# Editing a nanobody against a Methylobacterium CdiI protein

The target was a CdiI immunity protein domain-containing protein from Methylobacterium.

Target sequence, possibly a single domain of that protein: MQQPPEFKKFSLQFYSGILDDVETEEELIDTVLSPFQDEQQRSRLRSYLNTIIQDDIDDKELQSIWWSSSADTVFRDSFGLRQLLKMARDRL

Starting nanobody, numbered sequentially rather than by an antibody scheme: EVQLVESGGGLVQPGRSLTLSCAASGFTFGKHDMGWYRQAPGKQRELVAAIDDTNADYADSVKGRFTISRDNAKNSIYLQMNSLRPEDTALYYCAALHKNIPMMYWGQGTQVTVSS

Structure prediction before any mutation:
């Protein structure tokens, strides 16, 4: 699946070293969403996140989506990845 | 830039020992739990051993044979692997795990091959 520009921009916010700059998931989400101030960008990102966290996207596929993104960090398991993406969607 | 550089892998015979090393840089080492993962051909990556400030934990398949240690002064972790078996053959990855967020960094891995 080709990733939209908004998801590439989102995943770029998970830069190398970010785990020193945040202490909680809430702080992480605030940090990675801070560049998304435009409502059209927010709407497009929210739609994409909602699409990839649906039940018909299994855990292996979701991990593959994250692995192929621009993020420099990975998740310990698919549950953590899915939960963080749901939190991000809900804050957009 | 975060780096995790594994070393010490190789080809060894069953029953022999190896020590893996991982040198870490680019993050606050002491703030992270550390671990070793491995991935055998055709299998999923699995946790082998993890160490926080005070405790180590191991996969059942390696308990009593493998020992993880960390040296915060050298920003390094080690895996002492004793009584190696063919089923320990895998690519071994060093990982740095965030304590509160289910995210981590991992390295490129070092190959361990246990064969007659």
């Amino acid at each position: 699946m080709q990733q939209p520009p908004e998801f590439k921009k989102f995943s770029l916010q998970f830069y190398s070293g970010i785990l020193d700059d945040v202490e909680t998931e809430e702080e992480l989400i605030d940090t990675v969403l801070s560049p998304f101030q435009d409502e059209q960008q927010r709407s497009r990102l929210r739609s994409y996140l909602n699409t990839i966290i649906q039940d018909d996207i299994d855990d292996k596929e979701l991990q593959s989506i994250w692995w192929s993104s621009s993020a420099d960090t990975v998740f310990r398991d698919s549950f953590g990845l899915r939960q963080l993406l749901k939190m991000a969607r809900d804050r957009l | 830039e975060v780096q995790l550089v594994e070393s010490g892998g190789g080809l060894v015979q069953p029953g022999r020992s190896l020590t893996l090393s991982c040198a870490a840089s680019g993050f606050t080492f002491g703030k992270h739990d550390m671990g070793w993962y491995r991935q055998a051909p055709g299998k999923q990556r699995e946790l082998v051993a993890a160490i926080d400030d005070t405790n180590a934990d191991y996969a059942d398949s390696v308990k009593g044979r493998f020992t993880i240690s960390r040296d915060n002064a050298k920003n390094s972790i080690y895996l002492q692997m004793n009584s190696l078996r063919p089923e320990d053959t895998a690519l071994y990855y060093c990982a740095a795990l965030h304590k509160n967020i289910p995210m981590m960094y991992w390295g490129q891995g070092t190959q361990v091959t246990v064969s007659s």

All structures were computed, and each effect came from comparing predicted interfaces rather than from measurement.

Round 1. H98R+P102S, in the binder's CDR3 loop, was predicted to be tolerated. Like the histidine before it, R98 hydrogen-bonded to the backbone of target L19 and V22, and it added a salt bridge to target E23. S102 made hydrogen bonds to target E25, where proline had simply rested against it. Losses nearby may have offset these gains, as binder I101 slipped away from target E25 and L28. The starting design remained the baseline.

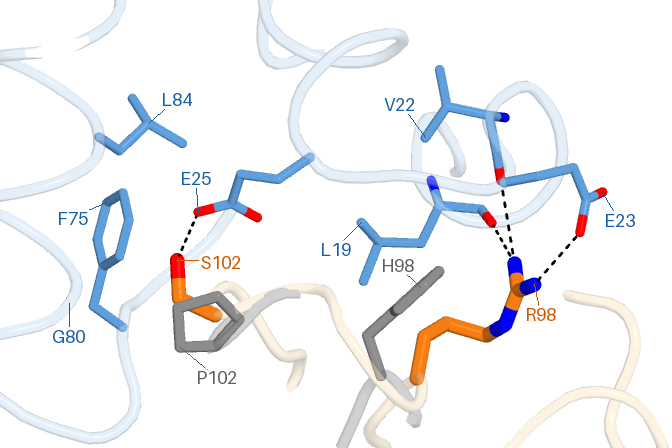
H98R+P102S near target L19, V22, E23 and E25, with old side chains in gray, new ones in orange and target residues in blue. Throughout, dashed lines are the polar contacts of just the one model drawn; some don't hold up in repeat predictions, and the text doesn't count them.

Round 2. The CDR3 pair L97I+M104Q was predicted to be severely damaging. Binder L97 had leaned on target R76, while M104 lay against target V74 and R76 and paired its backbone with that of V74. The variant could not be placed reliably on the target. A polar glutamine may suit that patch less than methionine, though the branched isoleucine could also have been responsible.

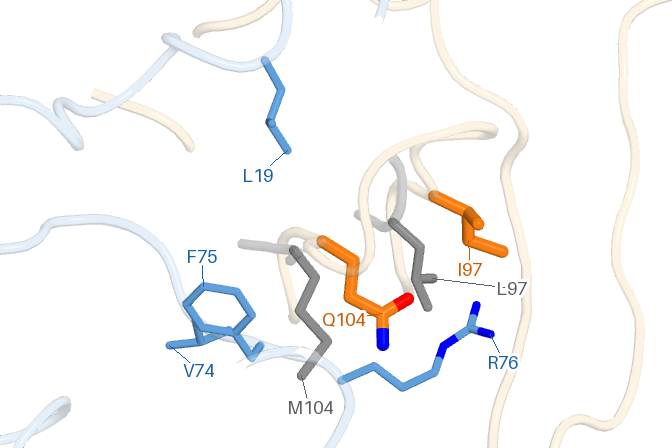
L97I+M104Q beside target V74, F75 and R76.

Round 3. K31R+I101N was also predicted to be highly damaging. In CDR1, K31 had formed a salt bridge with target E23, and in CDR3, I101 had nestled among target V22, T24, E25 and L28. No dependable arrangement emerged for the variant. Since arginine preserves the positive charge, losing the hydrophobic isoleucine seemed the likelier cause.

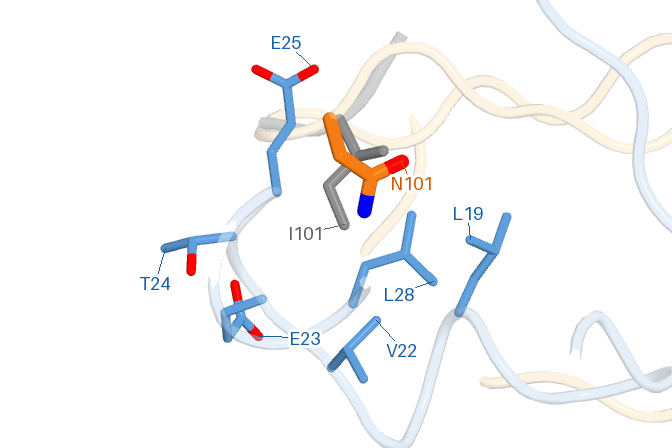
I101N among target V22, T24, E25 and L28.

Round 4. F27L+T54V+P102S was tolerated in the prediction, leaving the baseline unchanged. Binder position 27 in CDR1 only grazed target D20 with either side chain, and position 54 in CDR2 had no lasting contact. S102 gave up proline's packing against target E25 and G80 but kept the backbone hydrogen bond to target R76, suggesting that the ring was dispensable.

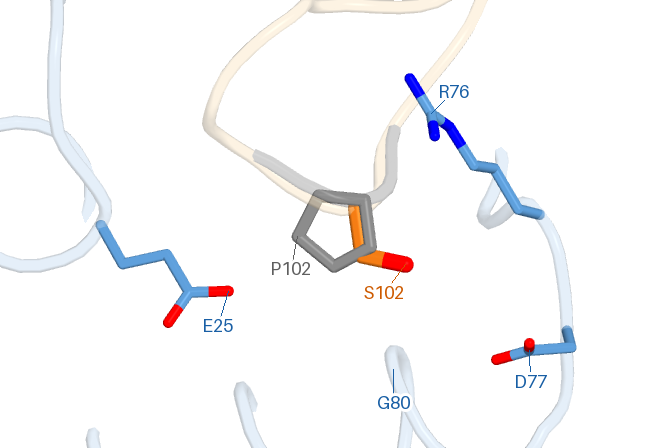
P102S with target E25, R76, D77 and G80.

Round 5. P102S+M103T was predicted to be strongly advantageous and became the baseline. S102 hydrogen-bonded to target E25 and touched F75. Binder M103 had reached across target F14, L19, T73 and F75; the shorter threonine stayed against T73 and F75 while hydrogen-bonding to T73 and the backbone of target V74. These polar contacts apparently outweighed the losses, which included the backbone bond from binder position 102 to target R76. P102S had brought no net gain in earlier combinations, which pointed to T103 or to the pair acting together.

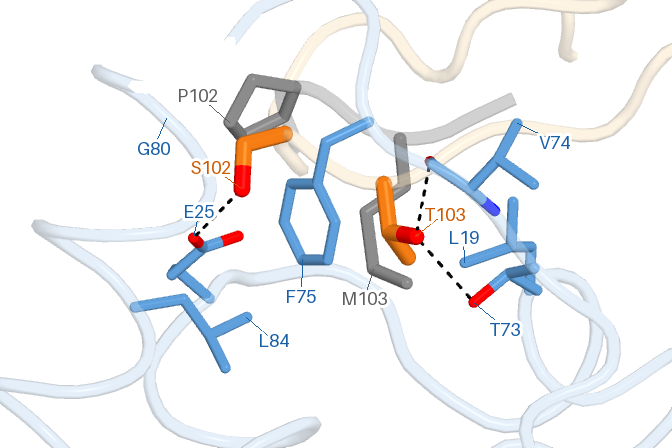
P102S+M103T alongside target E25, T73, V74 and F75.

Round 6. The prediction for H32F+N55T+L97E was advantageous, and all three edits were carried forward. Binder L97 had by now lost steady contact with the target, whereas E97 formed a salt bridge with target R76, which also gained a hydrogen bond to the binder's framework residue Y37. In CDR1, F32 lay against target L19 as histidine had, and position 55 in CDR2 made no consistent contact. The new charge pair was the most plausible explanation, although it was not tested alone.

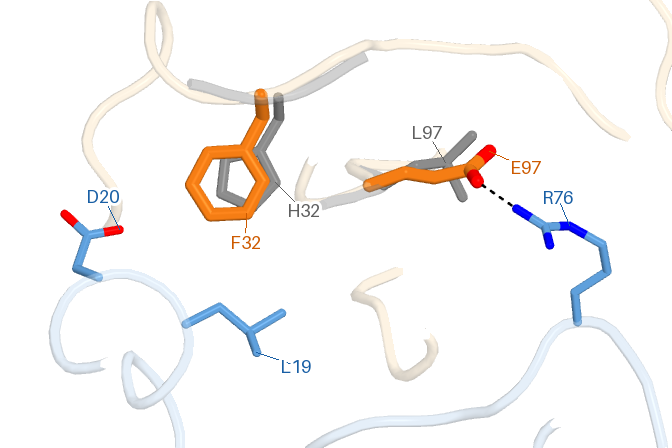
H32F+L97E near target L19, D20 and R76.

Round 7. T28N+T103D was predicted to be very damaging. In CDR1, N28 kept the backbone hydrogen bond to target D20 but lost the one made by threonine's side chain. D103 still bonded to target T73, yet no longer to the V74 backbone, and it brought a negative charge close to target E25. Repulsion, along with the cost of putting a carboxylate against target L19 and F75, probably contributed.

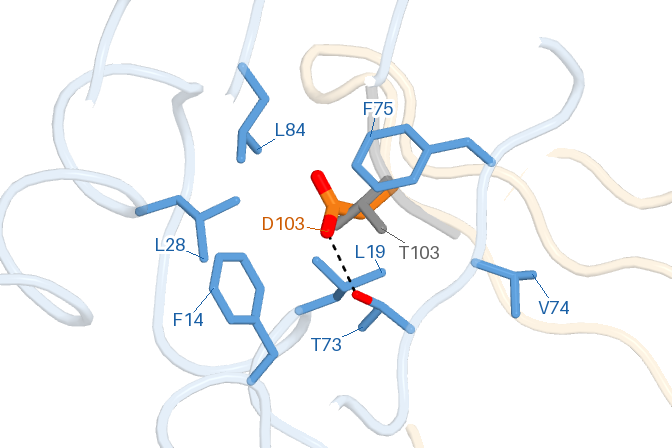
T103D surrounded by target L19, T73, V74 and F75.

Round 8. F27I+I101D+S102F came out as severely damaging in the prediction. With no trustworthy model of the complex, only the old contacts offered clues. Binder I101 had covered target L19, V22, E23 and T24, a partly greasy, partly acidic surface likely to disfavor aspartate. Phenylalanine at binder position 102 added bulk and lacked the hydroxyl that had bonded to target E25. Binder F27 had been peripheral.

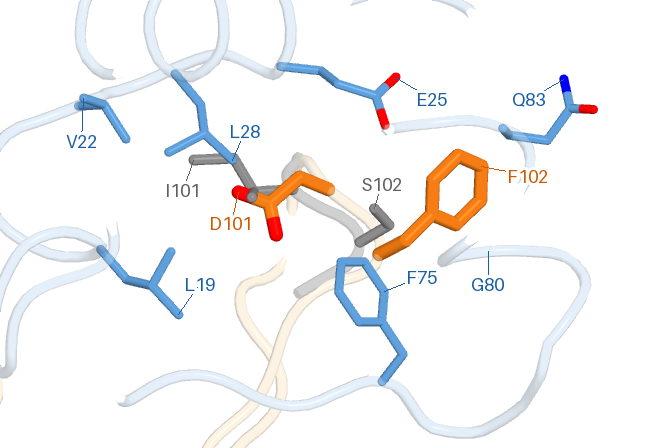
I101D+S102F near target L19, V22, E25 and F75.

Round 9. I101H+Y105M was predicted to be highly damaging, and the binder's placement became uncertain. Y105 in CDR3 had done double duty, lying against target L19 and T73 while hydrogen-bonding to the backbone of target G17, I18 and L19. Methionine has neither the ring nor the hydroxyl for that job, and histidine made binder position 101 more polar. Either change might have been enough.

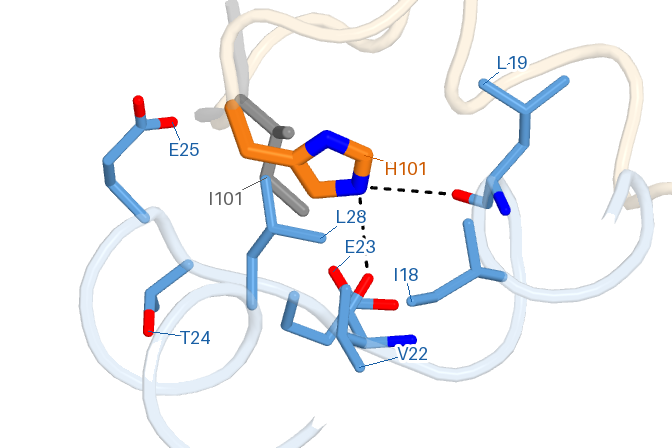
I101H beside target L19, V22, E23 and T24.

Round 10. For F27K+M104E, the predicted effect was strongly damaging. Binder F27 had only brushed target D20, while M104 had covered target V74 and R76. Glutamate might look like a natural partner for that arginine, but no convincing complex formed in the model. Methionine's nonpolar surface may have mattered more, or lysine may have unsettled CDR1.

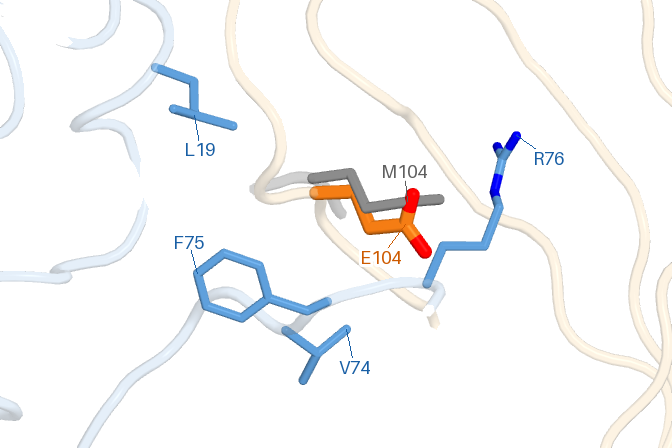
M104E next to target V74, F75 and R76.

Round 11. H98R+T103M was predicted to be very damaging. R98 gained a salt bridge to target E23, and methionine extended to target F14, L28 and L84, but threonine's hydrogen bonds to target T73 and V74 disappeared. Because H98R had been tolerated in round 1, suspicion fell on binder position 103, where broader hydrophobic contact seemed a poor substitute for well-placed hydrogen bonds.

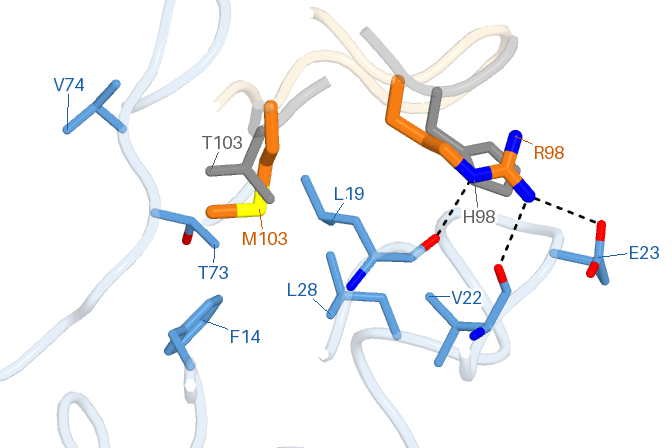
H98R+T103M with target F14, L19, E23, T73 and V74.

Round 12. The triple edit F32K+M104T+Y105Q was predicted to be severely damaging. Binder F32 and Y105 had both rested on target L19, and M104 on target V74 and R76. The variant's contacts could not be assigned with confidence. Making all these side chains more polar probably removed too much hydrophobic contact, but the blame could not be divided among them.

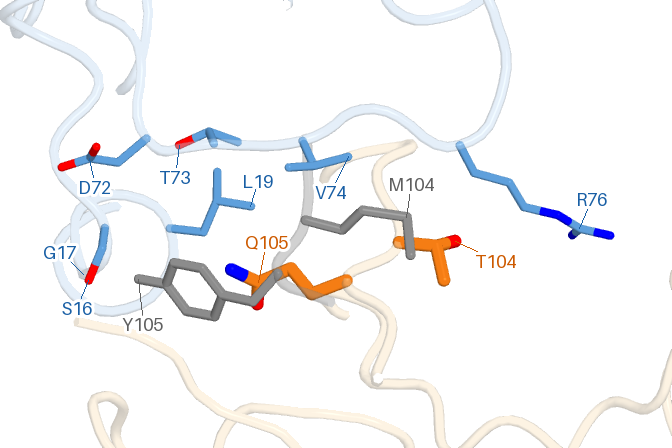
M104T+Y105Q near target G17, L19, T73, V74 and R76.

Round 13. F27R+I101H was highly damaging by prediction and yielded no reliable binding geometry. Binder F27 had hardly met target D20, whereas I101 had sat against target L19, V22, E23 and T24. Histidine at 101 had now fared badly with different partner edits, strengthening the case for isoleucine without excluding harm from R27.

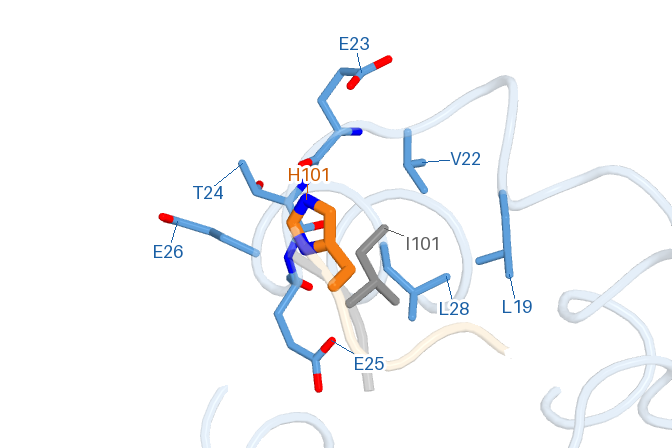
I101H, laid onto the earlier design's pose, with target L19, V22, E23 and T24.

Round 14. D57N+T103M+M104E was predicted to be strongly damaging. M103 again lacked threonine's hydrogen bonds to target T73 and V74. E104 bonded to target S78 and the F79 backbone instead of pairing with R76, and the backbone link between binder position 104 and target V74 was lost. Binder position 57 in CDR2 had no stable contact, so the likely problem was CDR3 loosening its hold around target V74.

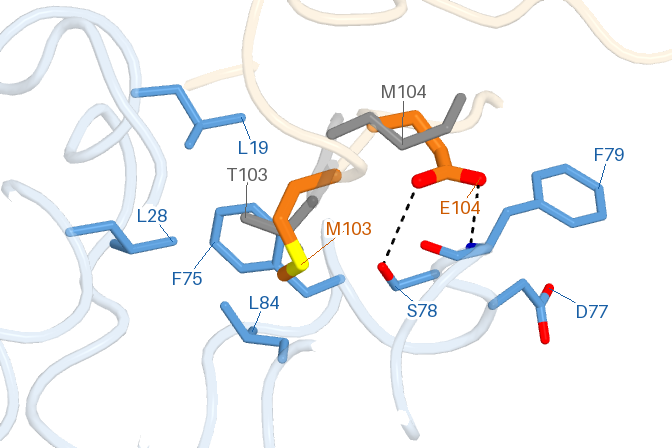
T103M+M104E beside target L19, F75, S78, F79 and L84.

Round 15. F27L+H98R was predicted to be advantageous, and both edits joined the baseline. Binder H98 had touched target L19 and E23 and bonded to the V22 backbone. R98 kept that bond and added one to the L19 backbone, plus a salt bridge with E23. L27, like phenylalanine, merely skimmed target D20. Arginine's charge and hydrogen-bond donors seemed well matched to this acidic, carbonyl-lined loop, though an indirect contribution from L27 remained possible.

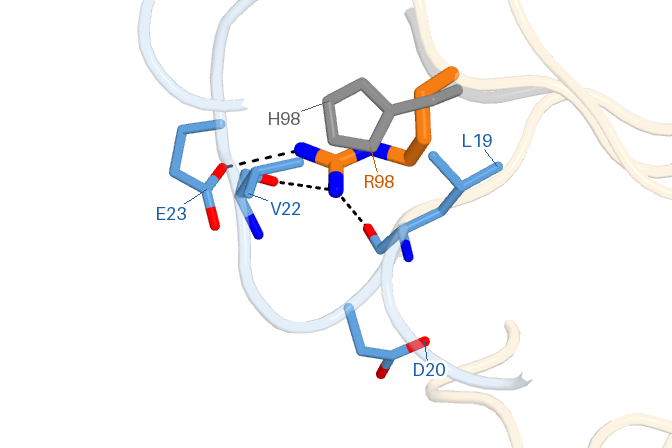
H98R with target L19, D20, V22 and E23.

Round 16. The prediction for D57N+T103Q was damaging. Glutamine preserved the hydrogen bond to target T73 and reached target F14 and L19, but missed the V74 backbone. Next door, binder S102 lost its backbone hydrogen bond to target E25. As binder position 57 again made no steady contact, the longer side chain at 103 was the probable cause.

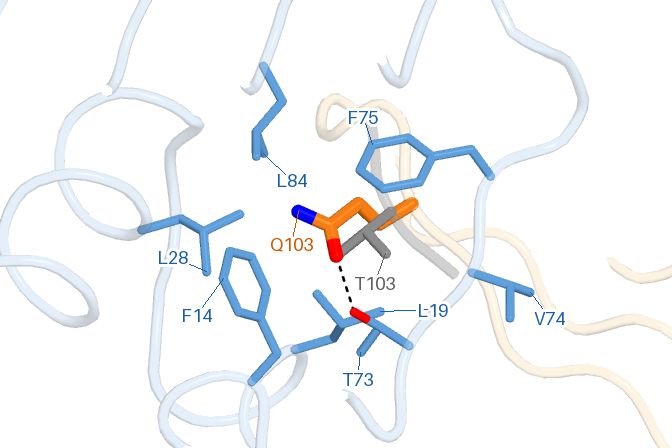
T103Q among target F14, L19, T73, V74 and F75.

Round 17. G30S+T103Q was likewise predicted to be damaging. Position 30 in CDR1 did not consistently engage the target before or after. Q103 once more bonded to target T73 but not V74, and binder S102 lost both its backbone bond to target E25 and its contact with F75. A similar result with a different companion edit made glutamine the more convincing explanation.

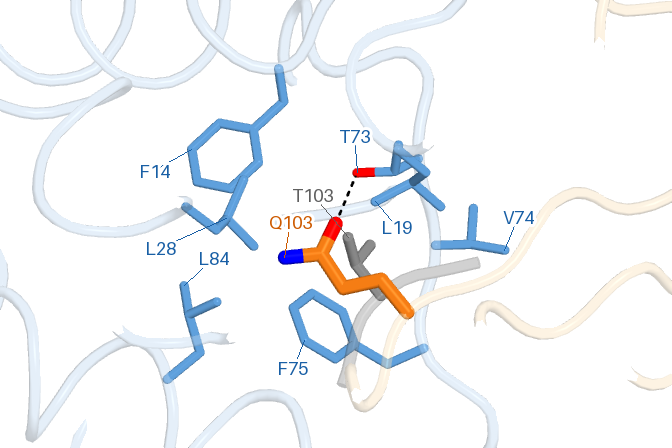
T103Q shown against target F14, L19, T73 and F75.

Round 18. R98H+T103L was predicted to be severely damaging. Returning to histidine removed the salt bridge from binder position 98 to target E23 and the bond to the V22 backbone. Leucine fitted against target F14, L19, T73, V74 and F75 but offered no side-chain hydrogen bonds, and binder S102 stopped bonding to target E25. Both edits stripped away polar contacts, so both may have contributed.

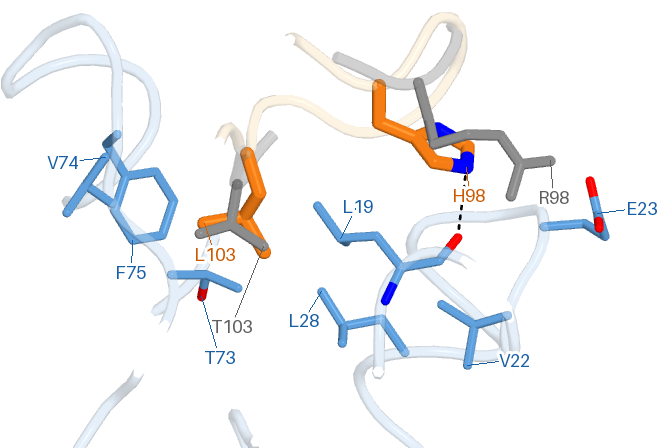
R98H+T103L near target V22, E23, T73, V74 and F75.

The best design overall came from round 15. It carried F27L+H32F+N55T+L97E+H98R+P102S+M103T, and its confidently modelled interface was predicted to be far better than that of the starting nanobody.

Final sequence: EVQLVESGGGLVQPGRSLTLSCAASGLTFGKFDMGWYRQAPGKQRELVAAIDDTTADYADSVKGRFTISRDNAKNSIYLQMNSLRPEDTALYYCAAERKNISTMYWGQGTQVTVSS

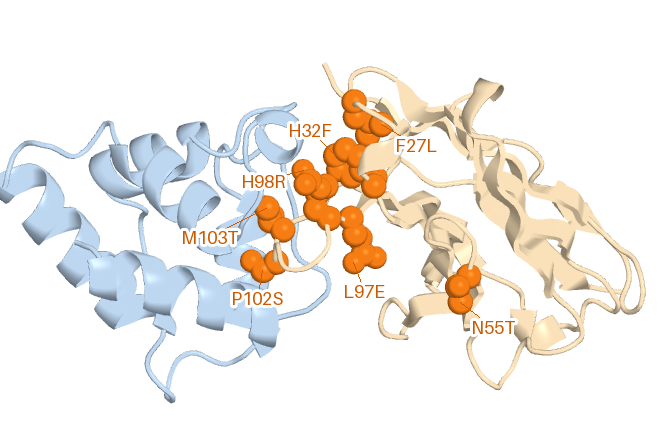
The whole final complex, with the target in pale blue, the binder in pale orange and side chains that differ from the start as orange spheres.

The predictions favored a binder whose CDR3 engaged two stretches of the target, G17 to E25 and T73 to R76. The clearest preference was for threonine at binder position 103, the only residue tried there that hydrogen-bonded to both target T73 and the V74 backbone. Serine at 102 complemented it by bonding to target E25. Charge pairing also featured in the favored designs, with binder K31 and R98 facing target E23, and binder E97 facing target R76 alongside binder Y37.

Around those polar contacts, the predictions favored hydrophobic side chains at binder positions 101 and 104, here isoleucine and methionine, and tyrosine at 105 to combine packing with bonds to the target backbone. In CDR1, an aromatic residue at 32 covered target L19, and T28 bonded to target D20. Since edits always came in groups, these individual preferences remained inferences.

The predictions argued against polar or charged replacements at binder positions 101 and 104, against removing Y105, and against aspartate at 103, close to target E25. They also disfavored longer side chains at 103: methionine, leucine and glutamine all reached more of the target's hydrophobic surface, yet designs carrying them fell behind their counterparts with threonine.